# A nanobody against a Lachnospiraceae adenylyltransferase

The nanobody covered a patch of helix and loop on a probable nicotinate-nucleotide adenylyltransferase from Lachnospiraceae. The helical part mixed hydrophobic and polar side chains, while the neighbouring loop was rich in aspartate. All structures and outcomes here were computed rather than measured, and may not reflect real binding.

Target sequence: MKKIGILGGTFDPIHFGHLILAQEAKDICNLDEVWFMPAKTPPHKLGKKVSDFSLRKDMINLAIREHKGFYFSDFENTLEGNSYTFNTLEKLQDKYYNDKFYFIMGADSFYEIETWKNPDIILKVVELIVASRDYSNENLTLKNHYEYLKSKYKIRGIHFLDTMDIDISSTRIRELLISGGDIKRYVPEDVCRYIREKRIYA

Starting nanobody: QVQLVESGGGLVRTGGSLRLSCAASGSFSKYGYVKWYRQAPGLQREWIATIYKKFPNIYASSVEGRFTGSRENEETVYLYLNNLEPEDTAVYYCEVLDHKTKERYWGQGTQVTVSS

This is the structural model for those sequences.
């Protein structure tokens, strides 16, 4: 039995914020593996362009190459139709019935989980790992939301990570590249080189 | 079970520099990172830096560009404080988290006082 964390996202591009979050989750929750599972290319993101799945895959693989226990997964991309998180996690658990899955999310998503399709299934099927920027200062609000969910749903498990005071986002990185800025502080060197060679965000 | 001792604080004028040390009774090798916090009188502790083993260090916006962390060896972590301002006056603490036991360890702190 393996304990596997699922880190979803668009990863356009992947950056140190993703890697640090994955490592923190792996260490604190004693995970065997963390799977970086990029979202499908969405059909209608208000005209915004998302890099091809193959480019995002390449960047993820470059970023995680030196990190033991980090893996790329195209599982969600292989599913038919629209990919809702509850369906992805349910099918994942069915396919790997001997393994235990943990879904890694930010605090904002945790507060808004009831706006997702079938949140009862998500809460029942996997444990959650919730990243918070300031766990100690948010403990009352987070605890209140946790108790609310616990009173309403059957919850498999919820774990809170330490403060993650990282202000790195793919949107900011793309903006820096457009303005001619340097992204080396935010993105692994091999990914920076790949972005330059492929002119992904030029 | 690790014991941490912060040192290197003192009185310095505005614009001055200090080097803080965080010394461990054992080794930092099993910790993925060391966090630095500070606490001014009457305020909550403020996170200011995380010194990672495997990633670039990260800093709070209030100190970015002025403070730099480094790992000297497996027993000592440093925080270099440059261009100090009176609002940097605080007791500075280092902290580690044992991921297996989930216990946090920090020292007694070192006082930094920045005069006008």
């Amino acid at each position: 039995m393996k304990k596997i964390g699922i880190l979803g996202g668009t990863f356009d591009p992947i950056h140190f914020g993703h890697l640090i979050l994955a490592q923190e989750a792996k260490d604190i929750c004693n995970l065997d593996e963390v799977w970086f599972m990029p979202a499908k290319t969405p059909p209608h993101k208000l005209g915004k362009k998302v890099s091809d799945f193959s480019l995002r895959k390449d960047m993820i693989n470059l970023a995680i190459r030196e990190h033991k226990g980090f893996y790329f997964s195209d599982f969600e991309n292989t599913l038919e139709g629209n990919s809702y998180t509850f369906n992805t996690l349910e099918k994942l658990q069915d396919k790997y019935y001997n393994d235990k899955f943990y879904f890694i999310m930010g605090a904002d998503s945790f507060y808004e989980i009831e706006t997702w399709k079938n949140p009862d299934i998500i809460l029942k099927v996997v444990e959650l790992i919730v990243a918070s920027r300031d766990y100690s200062n948010e403990n009352l609000t987070l605890k209140n939301h946790y108790e609310y969910l616990k009173s309403k749903y059957k919850i498999r498990g919820i774990h809170f990570l330490d403060t993650m005071d990282i202000d790195i986002s793919s949107t900011r990185i793309r903006e820096l590249l457009i303005s001619g800025g340097d992204i080396k502080r935010y993105v692994p060197e091999d990914v920076c080189r790949y972005i330059r060679e492929k002119r992904i965000y030029a | 079970q690790v014991q941490l001792v912060e040192s290197g604080g003192g009185l310095v004028r505005t614009g001055g520099s200090l080097r803080l040390s965080c010394a461990a009774s054992g080794s930092f090798s099993k910790y993925g990172y060391v966090k630095w916090y500070r606490q001014a009188p009457g305020l909550q502790r403020e996170w200011i830096a995380t010194i990672y083993k495997k990633f670039p260090n990260i800093y709070a916006s209030s100190v970015e560009g002025r403070f730099t962390g480094s790992r000297e060896n497996e027993e000592t972590v440093y925080l270099y404080l440059n261009n100090l301002e009176p609002e940097d006056t605080a007791v500075y603490y280092c902290e580690v988290l044992d991921h297996k036991t989930k216990e946090r360890y920090w020292g007694q702190g070192t006082q930094v006082t920045v005069s006008s």

Residues are numbered sequentially along each chain, not by an antibody scheme. Each mutant was built on, and compared with, the baseline, meaning the best design up to that point.

## CDR1 and CDR2 on the helical face

With valine in place of the binder's Tyr33, predicted binding went down. The CDR1 tyrosine had rested against the target's Glu24 and hydrogen-bonded to it. Valine, short and without a donor, hardly reached it, and the binder's Lys102 also lost hold of target Ile28.

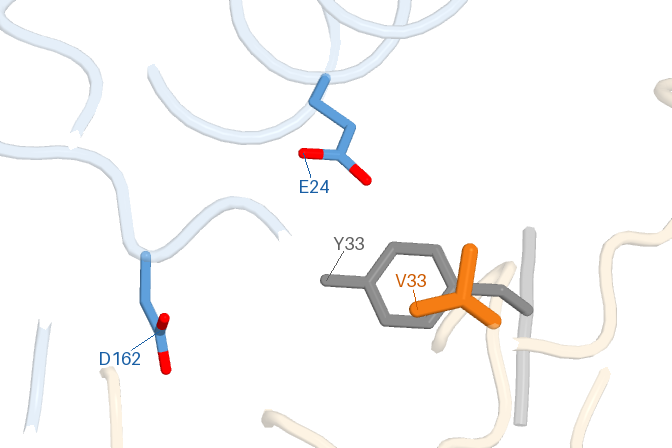
Valine in place of Tyr33 near Glu24 and Asp162, with the old side chain gray, the new one orange and target residues blue. Throughout, dashed lines are the polar contacts of just the one model drawn; the text goes by what most predictions agree on, which may be fewer bonds.

Computationally, the mutant carrying isoleucine in place of Pro56 bound far less well than the baseline. This CDR2 proline had sat against the target's Phe16. The mutant had no reliable placement despite keeping a hydrophobic side chain, so the ring's shape or its restraint on the backbone may have mattered.

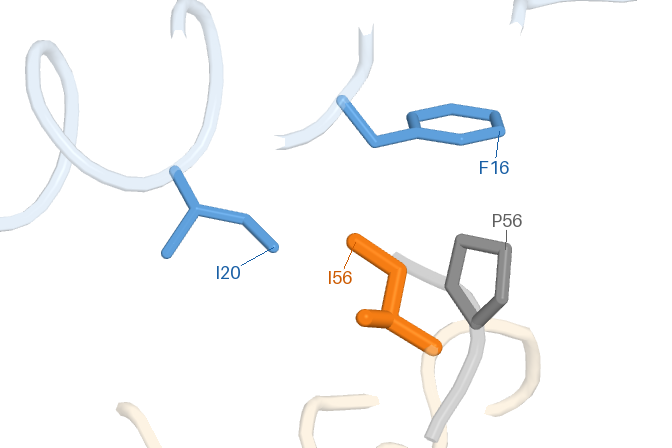
Isoleucine in place of Pro56, laid onto the earlier pose, with target Phe16 and Ile20.

For modelled binding, leucine in place of Phe55 was very harmful. The phenylalanine, also in CDR2, had spanned the target's Leu19, Ile20, Gln23 and His67. With leucine no convincing complex formed, which suggested that this patch needed a broad, flat ring.

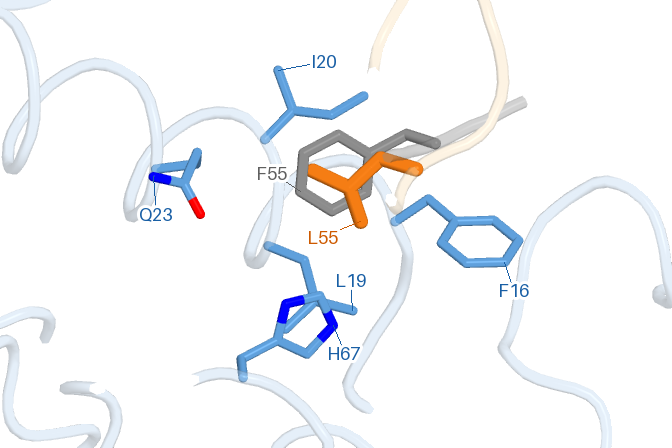
Leucine in place of Phe55, with target Phe16, Leu19, Ile20, Gln23 and His67.

Predicted affinity with asparagine in place of Tyr52 and leucine in place of Ile58 turned out much lower. These CDR2 residues had touched the target's Ile20 and Ile166, respectively, and the mutant's position was uncertain. A small amide seemed a poor partner for isoleucine, but neither swap was tested alone.

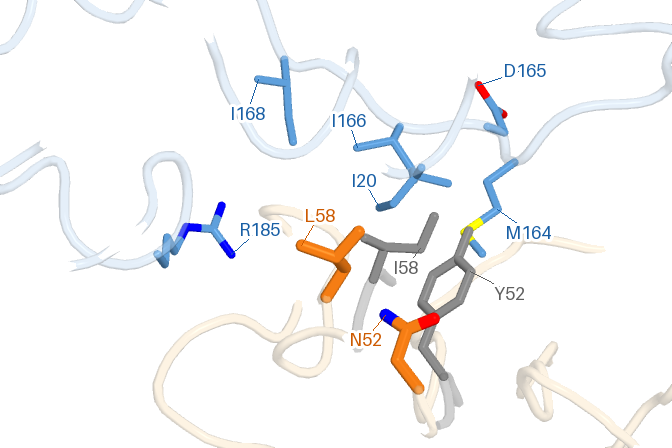
Asparagine in place of Tyr52 and leucine in place of Ile58, with target residues including Ile20, Ile166 and Ile168.

With tryptophan in place of Tyr33 and leucine in place of Lys54, computed binding went up. Tryptophan, whose ring NH is a donor, kept the hydrogen bond to the target's Glu24 and now leaned on its Thr163. In CDR2, leucine settled against target Gln23, which lysine had only grazed, although the binder's Arg104 lost its packing against target Asp162. Either swap could have supplied the gain, and both were carried into the new baseline.

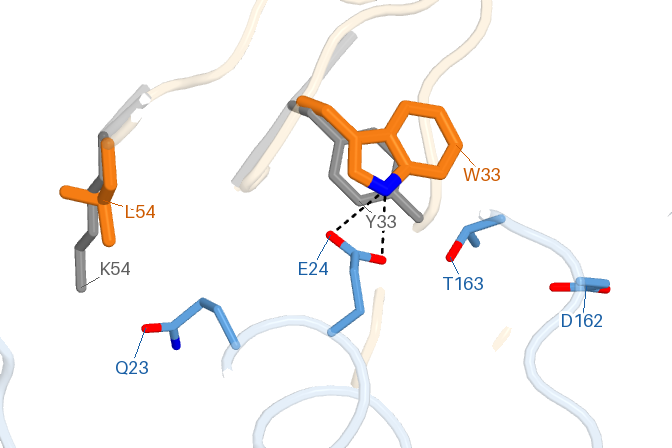
Tryptophan in place of Tyr33 and leucine in place of Lys54, with target Gln23, Glu24, Asp162 and Thr163.

The mutant carrying alanine in place of Pro56 compared very unfavorably with this baseline in the prediction. Proline had still been touching the target's Phe16, and without it the nanobody found no dependable pose. A smaller residue had now fared as poorly as a larger one, pointing to proline's own geometry.

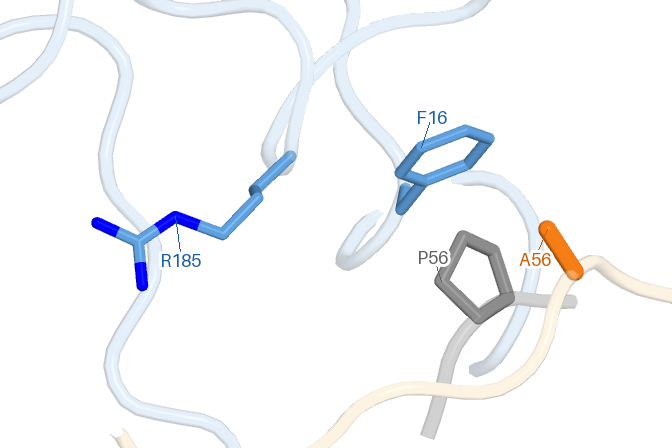
Alanine in place of Pro56, with target Phe16 and Arg185.

## The acidic loop and the centre of CDR2

Histidine in place of Lys35 was strongly detrimental to predicted binding. In the baseline, this CDR1 lysine formed a salt bridge with the target's Asp165 and a hydrogen bond to the backbone of its Thr163. Histidine, shorter and mostly uncharged, probably could not serve this acidic loop, and the mutant could not be placed with confidence.

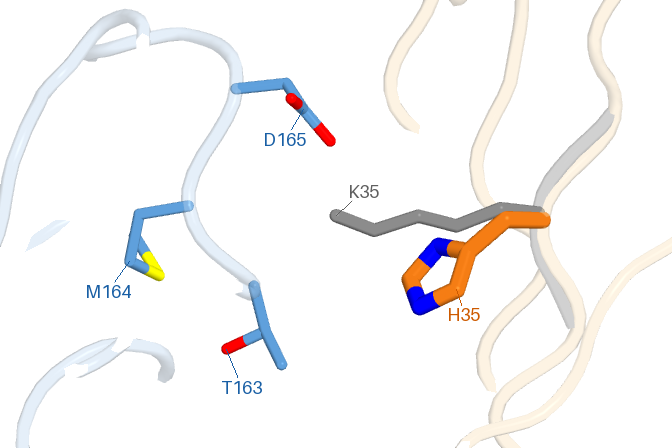
Histidine in place of Lys35, laid onto the earlier pose, with target Thr163, Met164 and Asp165.

Modelled affinity with methionine in place of Phe55 and phenylalanine in place of Tyr59 came out far lower. Position 59, in CDR2, made no lasting contact either way. Methionine kept the old ring's partners and added the target's Phe16, but the nanobody shifted. Target Glu24 traded the binder's Trp33 for its Lys35 and Tyr52, and the binder's Leu54 left target Gln23. Touching more residues at one position did not make a better fit.

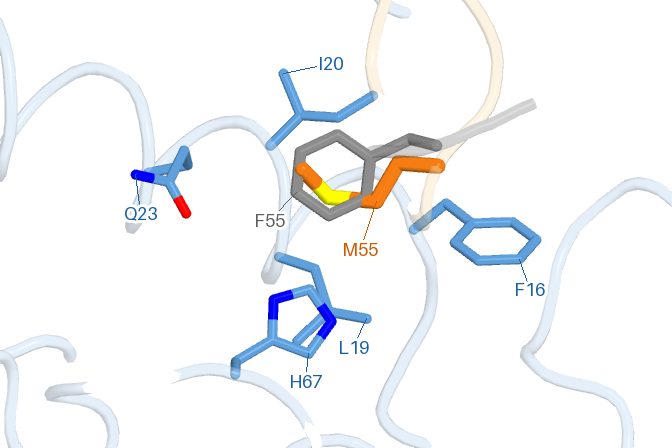
Methionine in place of Phe55, with target Phe16, Leu19, Ile20, Gln23 and His67.

## Around the target's Ile28 and Gln23

With methionine in place of Leu97, predicted binding stayed put. Both side chains lay against the target's Ile28, so this CDR3 position appeared to accept either of these similarly sized hydrophobic residues. The baseline kept leucine.

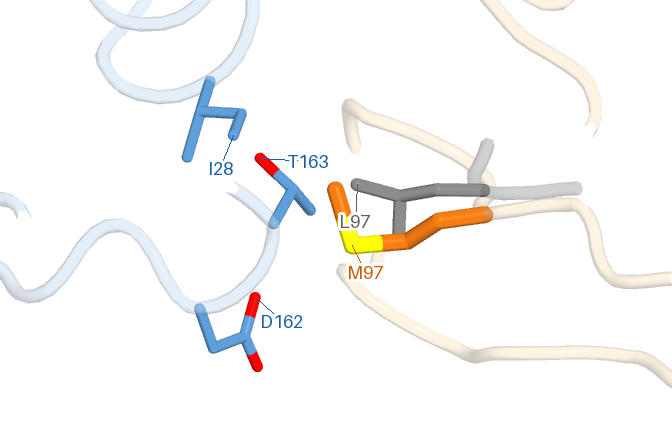
Methionine in place of Leu97, with target Ile28, Asp162 and Thr163.

Computationally, the mutant with phenylalanine in place of Lys102 bound much worse than the baseline. The CDR3 lysine had also rested on the target's Ile28, and the mutant had no trustworthy pose. That contact alone did not explain the loss, though a flexible, positive side chain may have suited the acidic surroundings better.

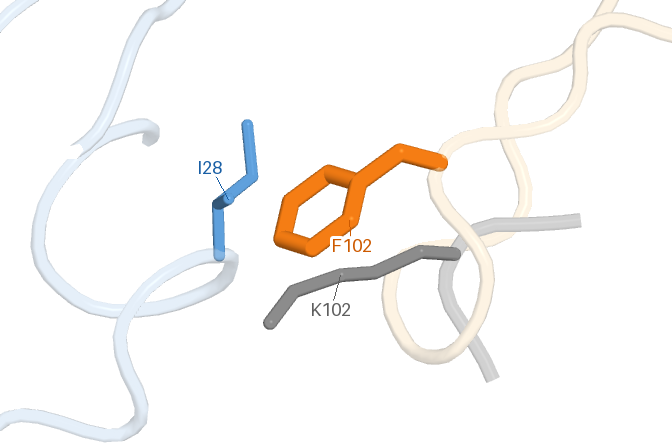
Phenylalanine in place of Lys102, with target Ile28.

Asparagine in place of Phe55, together with histidine in place of Leu97, did great harm to expected binding. The original residues had covered the target's patch around Leu19 and Ile20 and its Ile28, respectively. Both swaps offered polar groups to largely nonpolar surface, a plausible reason why no clear pose emerged, but their effects could not be separated.

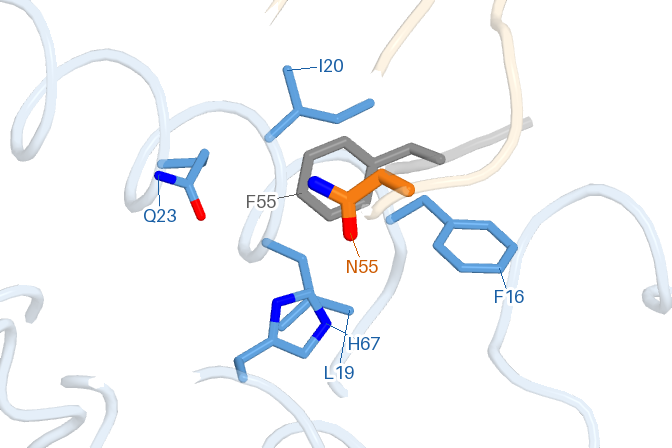
Asparagine in place of Phe55, with target Phe16, Leu19, Ile20, Gln23 and His67.

Predicted affinity with phenylalanine in place of Tyr59 alone was essentially unchanged, and the baseline stood. Neither ring engaged the target steadily, so the hydroxyl seemed dispensable. This implicated methionine at position 55 in the earlier mutant that had shared this swap.

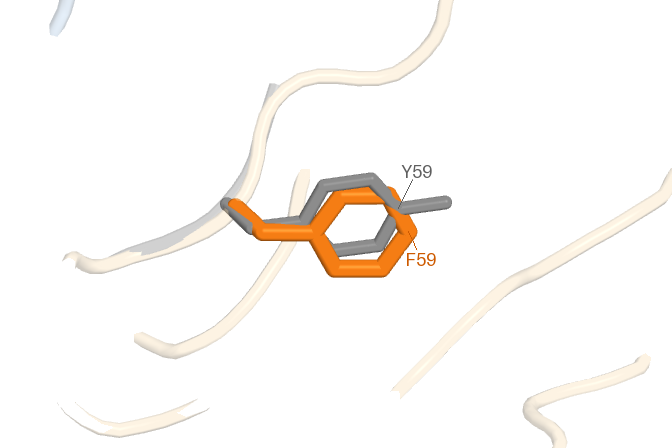
Phenylalanine in place of Tyr59, with no target residue close enough to be drawn.

With phenylalanine in place of Leu54, computed binding fell steeply. Leucine had fitted against the target's Gln23, whereas the mutant lacked a credible placement. A rigid ring may have been too bulky where leucine and lysine had both been accommodated.

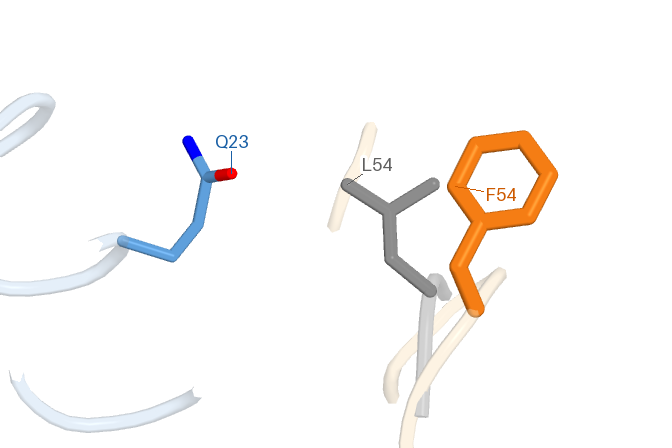
Phenylalanine in place of Leu54, with target Gln23.

## Across the helices and the loop

The mutant carrying histidine in place of Lys35 and leucine in place of Phe55 was predicted to bind far less well than the baseline. It gave up both the charge that met the target's Asp165 and the ring over its Leu19 and Ile20. As with each swap separately, the pose was unresolved.

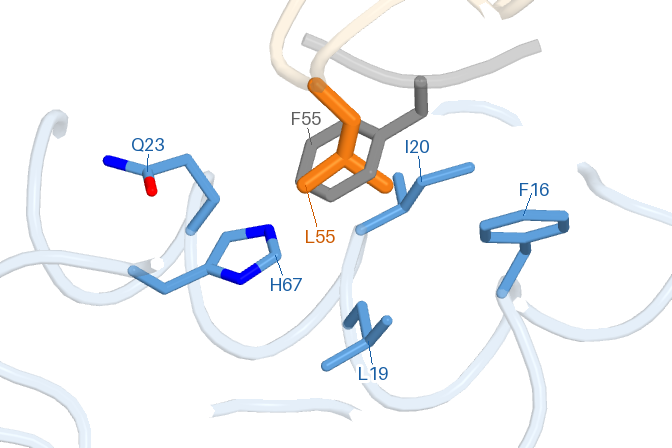
Leucine in place of Phe55, with target Phe16, Leu19, Ile20, Gln23 and His67.

For modelled binding, lysine in place of His99 with proline in place of Arg104 was severely damaging. In CDR3, histidine had packed against the target's Asp27 and hydrogen-bonded to its backbone. Arginine had held target Asp162 through a salt bridge and a backbone hydrogen bond. Proline could offer neither and might have distorted the loop, but the uncertain pose could not be pinned on one swap.

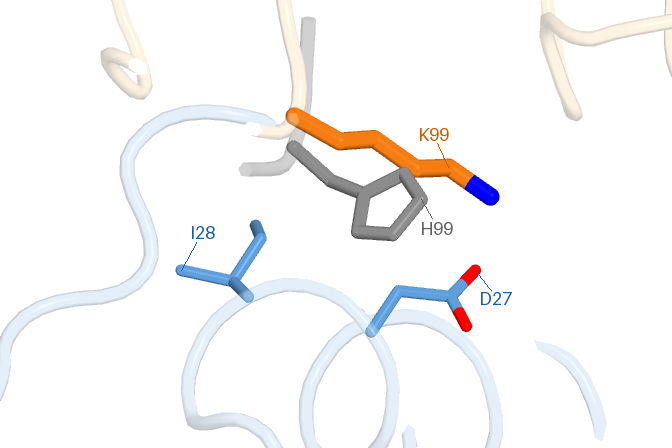
Lysine in place of His99, laid onto the earlier pose, with target Asp27 and Ile28.

Predicted affinity with phenylalanine in place of Ile58 turned out much higher. Isoleucine had reached only the target's Ile166, while the ring also met its Phe16, Ile20 and Ile168. It apparently filled a hydrophobic hollow between helix and loop. This swap, made alone, was carried into the new baseline.

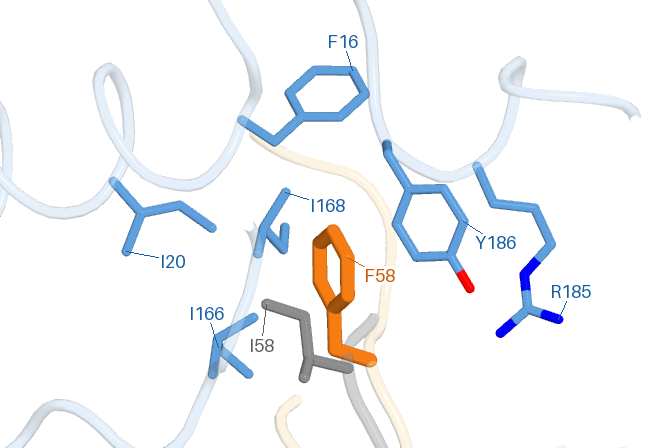
Phenylalanine in place of Ile58, with target residues including Phe16, Ile20, Ile166 and Ile168.

With leucine in place of Phe55 and isoleucine in place of Leu97, computed binding dropped sharply. Leucine retained the target's Phe16, Leu19 and Ile20 but missed its Gln23 and His67, and isoleucine touched target Asp27 instead of Ile28. The nanobody shifted, breaking the hydrogen bond from its Trp33 to target Glu24. The result echoed the earlier losses at position 55, though the CDR3 swap may have contributed.

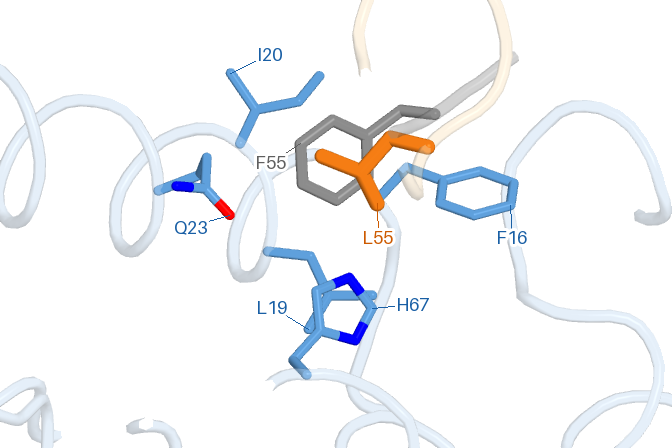
Leucine in place of Phe55, with target Phe16, Leu19, Ile20, Gln23 and His67.

In the prediction, the mutant with serine in place of Trp33 and valine in place of Phe58 fell far short of the baseline. Serine kept no steady contact with the target's Glu24 or Thr163, and valine reached only its Ile166. The binder's Arg104 also lost its hydrogen bond to the backbone of target Asp162. Both replacements were probably too short, although their shares of the loss were unknown.

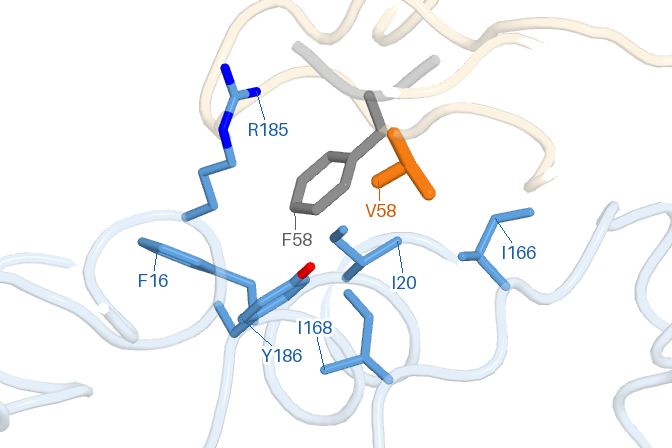
Valine in place of Phe58, with target residues including Phe16, Ile20, Ile166 and Ile168.

## What the target's surface favored

The best design carried tryptophan in place of Tyr33, leucine in place of Lys54 and phenylalanine in place of Ile58. It had a confidently modelled interface and was predicted to bind far better than the starting nanobody.

Final nanobody: QVQLVESGGGLVRTGGSLRLSCAASGSFSKYGWVKWYRQAPGLQREWIATIYKLFPNFYASSVEGRFTGSRENEETVYLYLNNLEPEDTAVYYCEVLDHKTKERYWGQGTQVTVSS

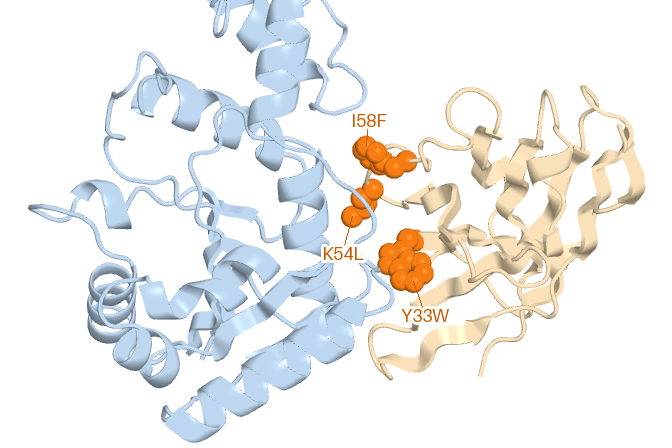
The whole final complex, with the target pale blue, the binder pale orange and the side chains that differ from the start as orange spheres.

The predictions favored a hydrophobic core from CDR2. The binder's Phe55 covered the target's helical patch, Pro56 met target Phe16, and Phe58 bridged to target Ile166 and Ile168. Beside them, the binder's Tyr52 lay on target Ile20 and its Leu54 on target Gln23.

Around that core, the models favored a large aromatic donor at binder position 33 for target Glu24, and lysine at 35 for target Asp165. The binder's Arg104 and His99, changed only together, held target Asp162 and Asp27. Target Ile28 was served by lysine at 102 and by leucine or methionine at 97.

The predictions argued against replacing Phe55 or Pro56, shrinking the side chains at 33 or 58, trading Lys35 for histidine, or putting phenylalanine at 54 or 102. Added bulk paid off most clearly at position 58, where hydrophobic target surface had been left within reach.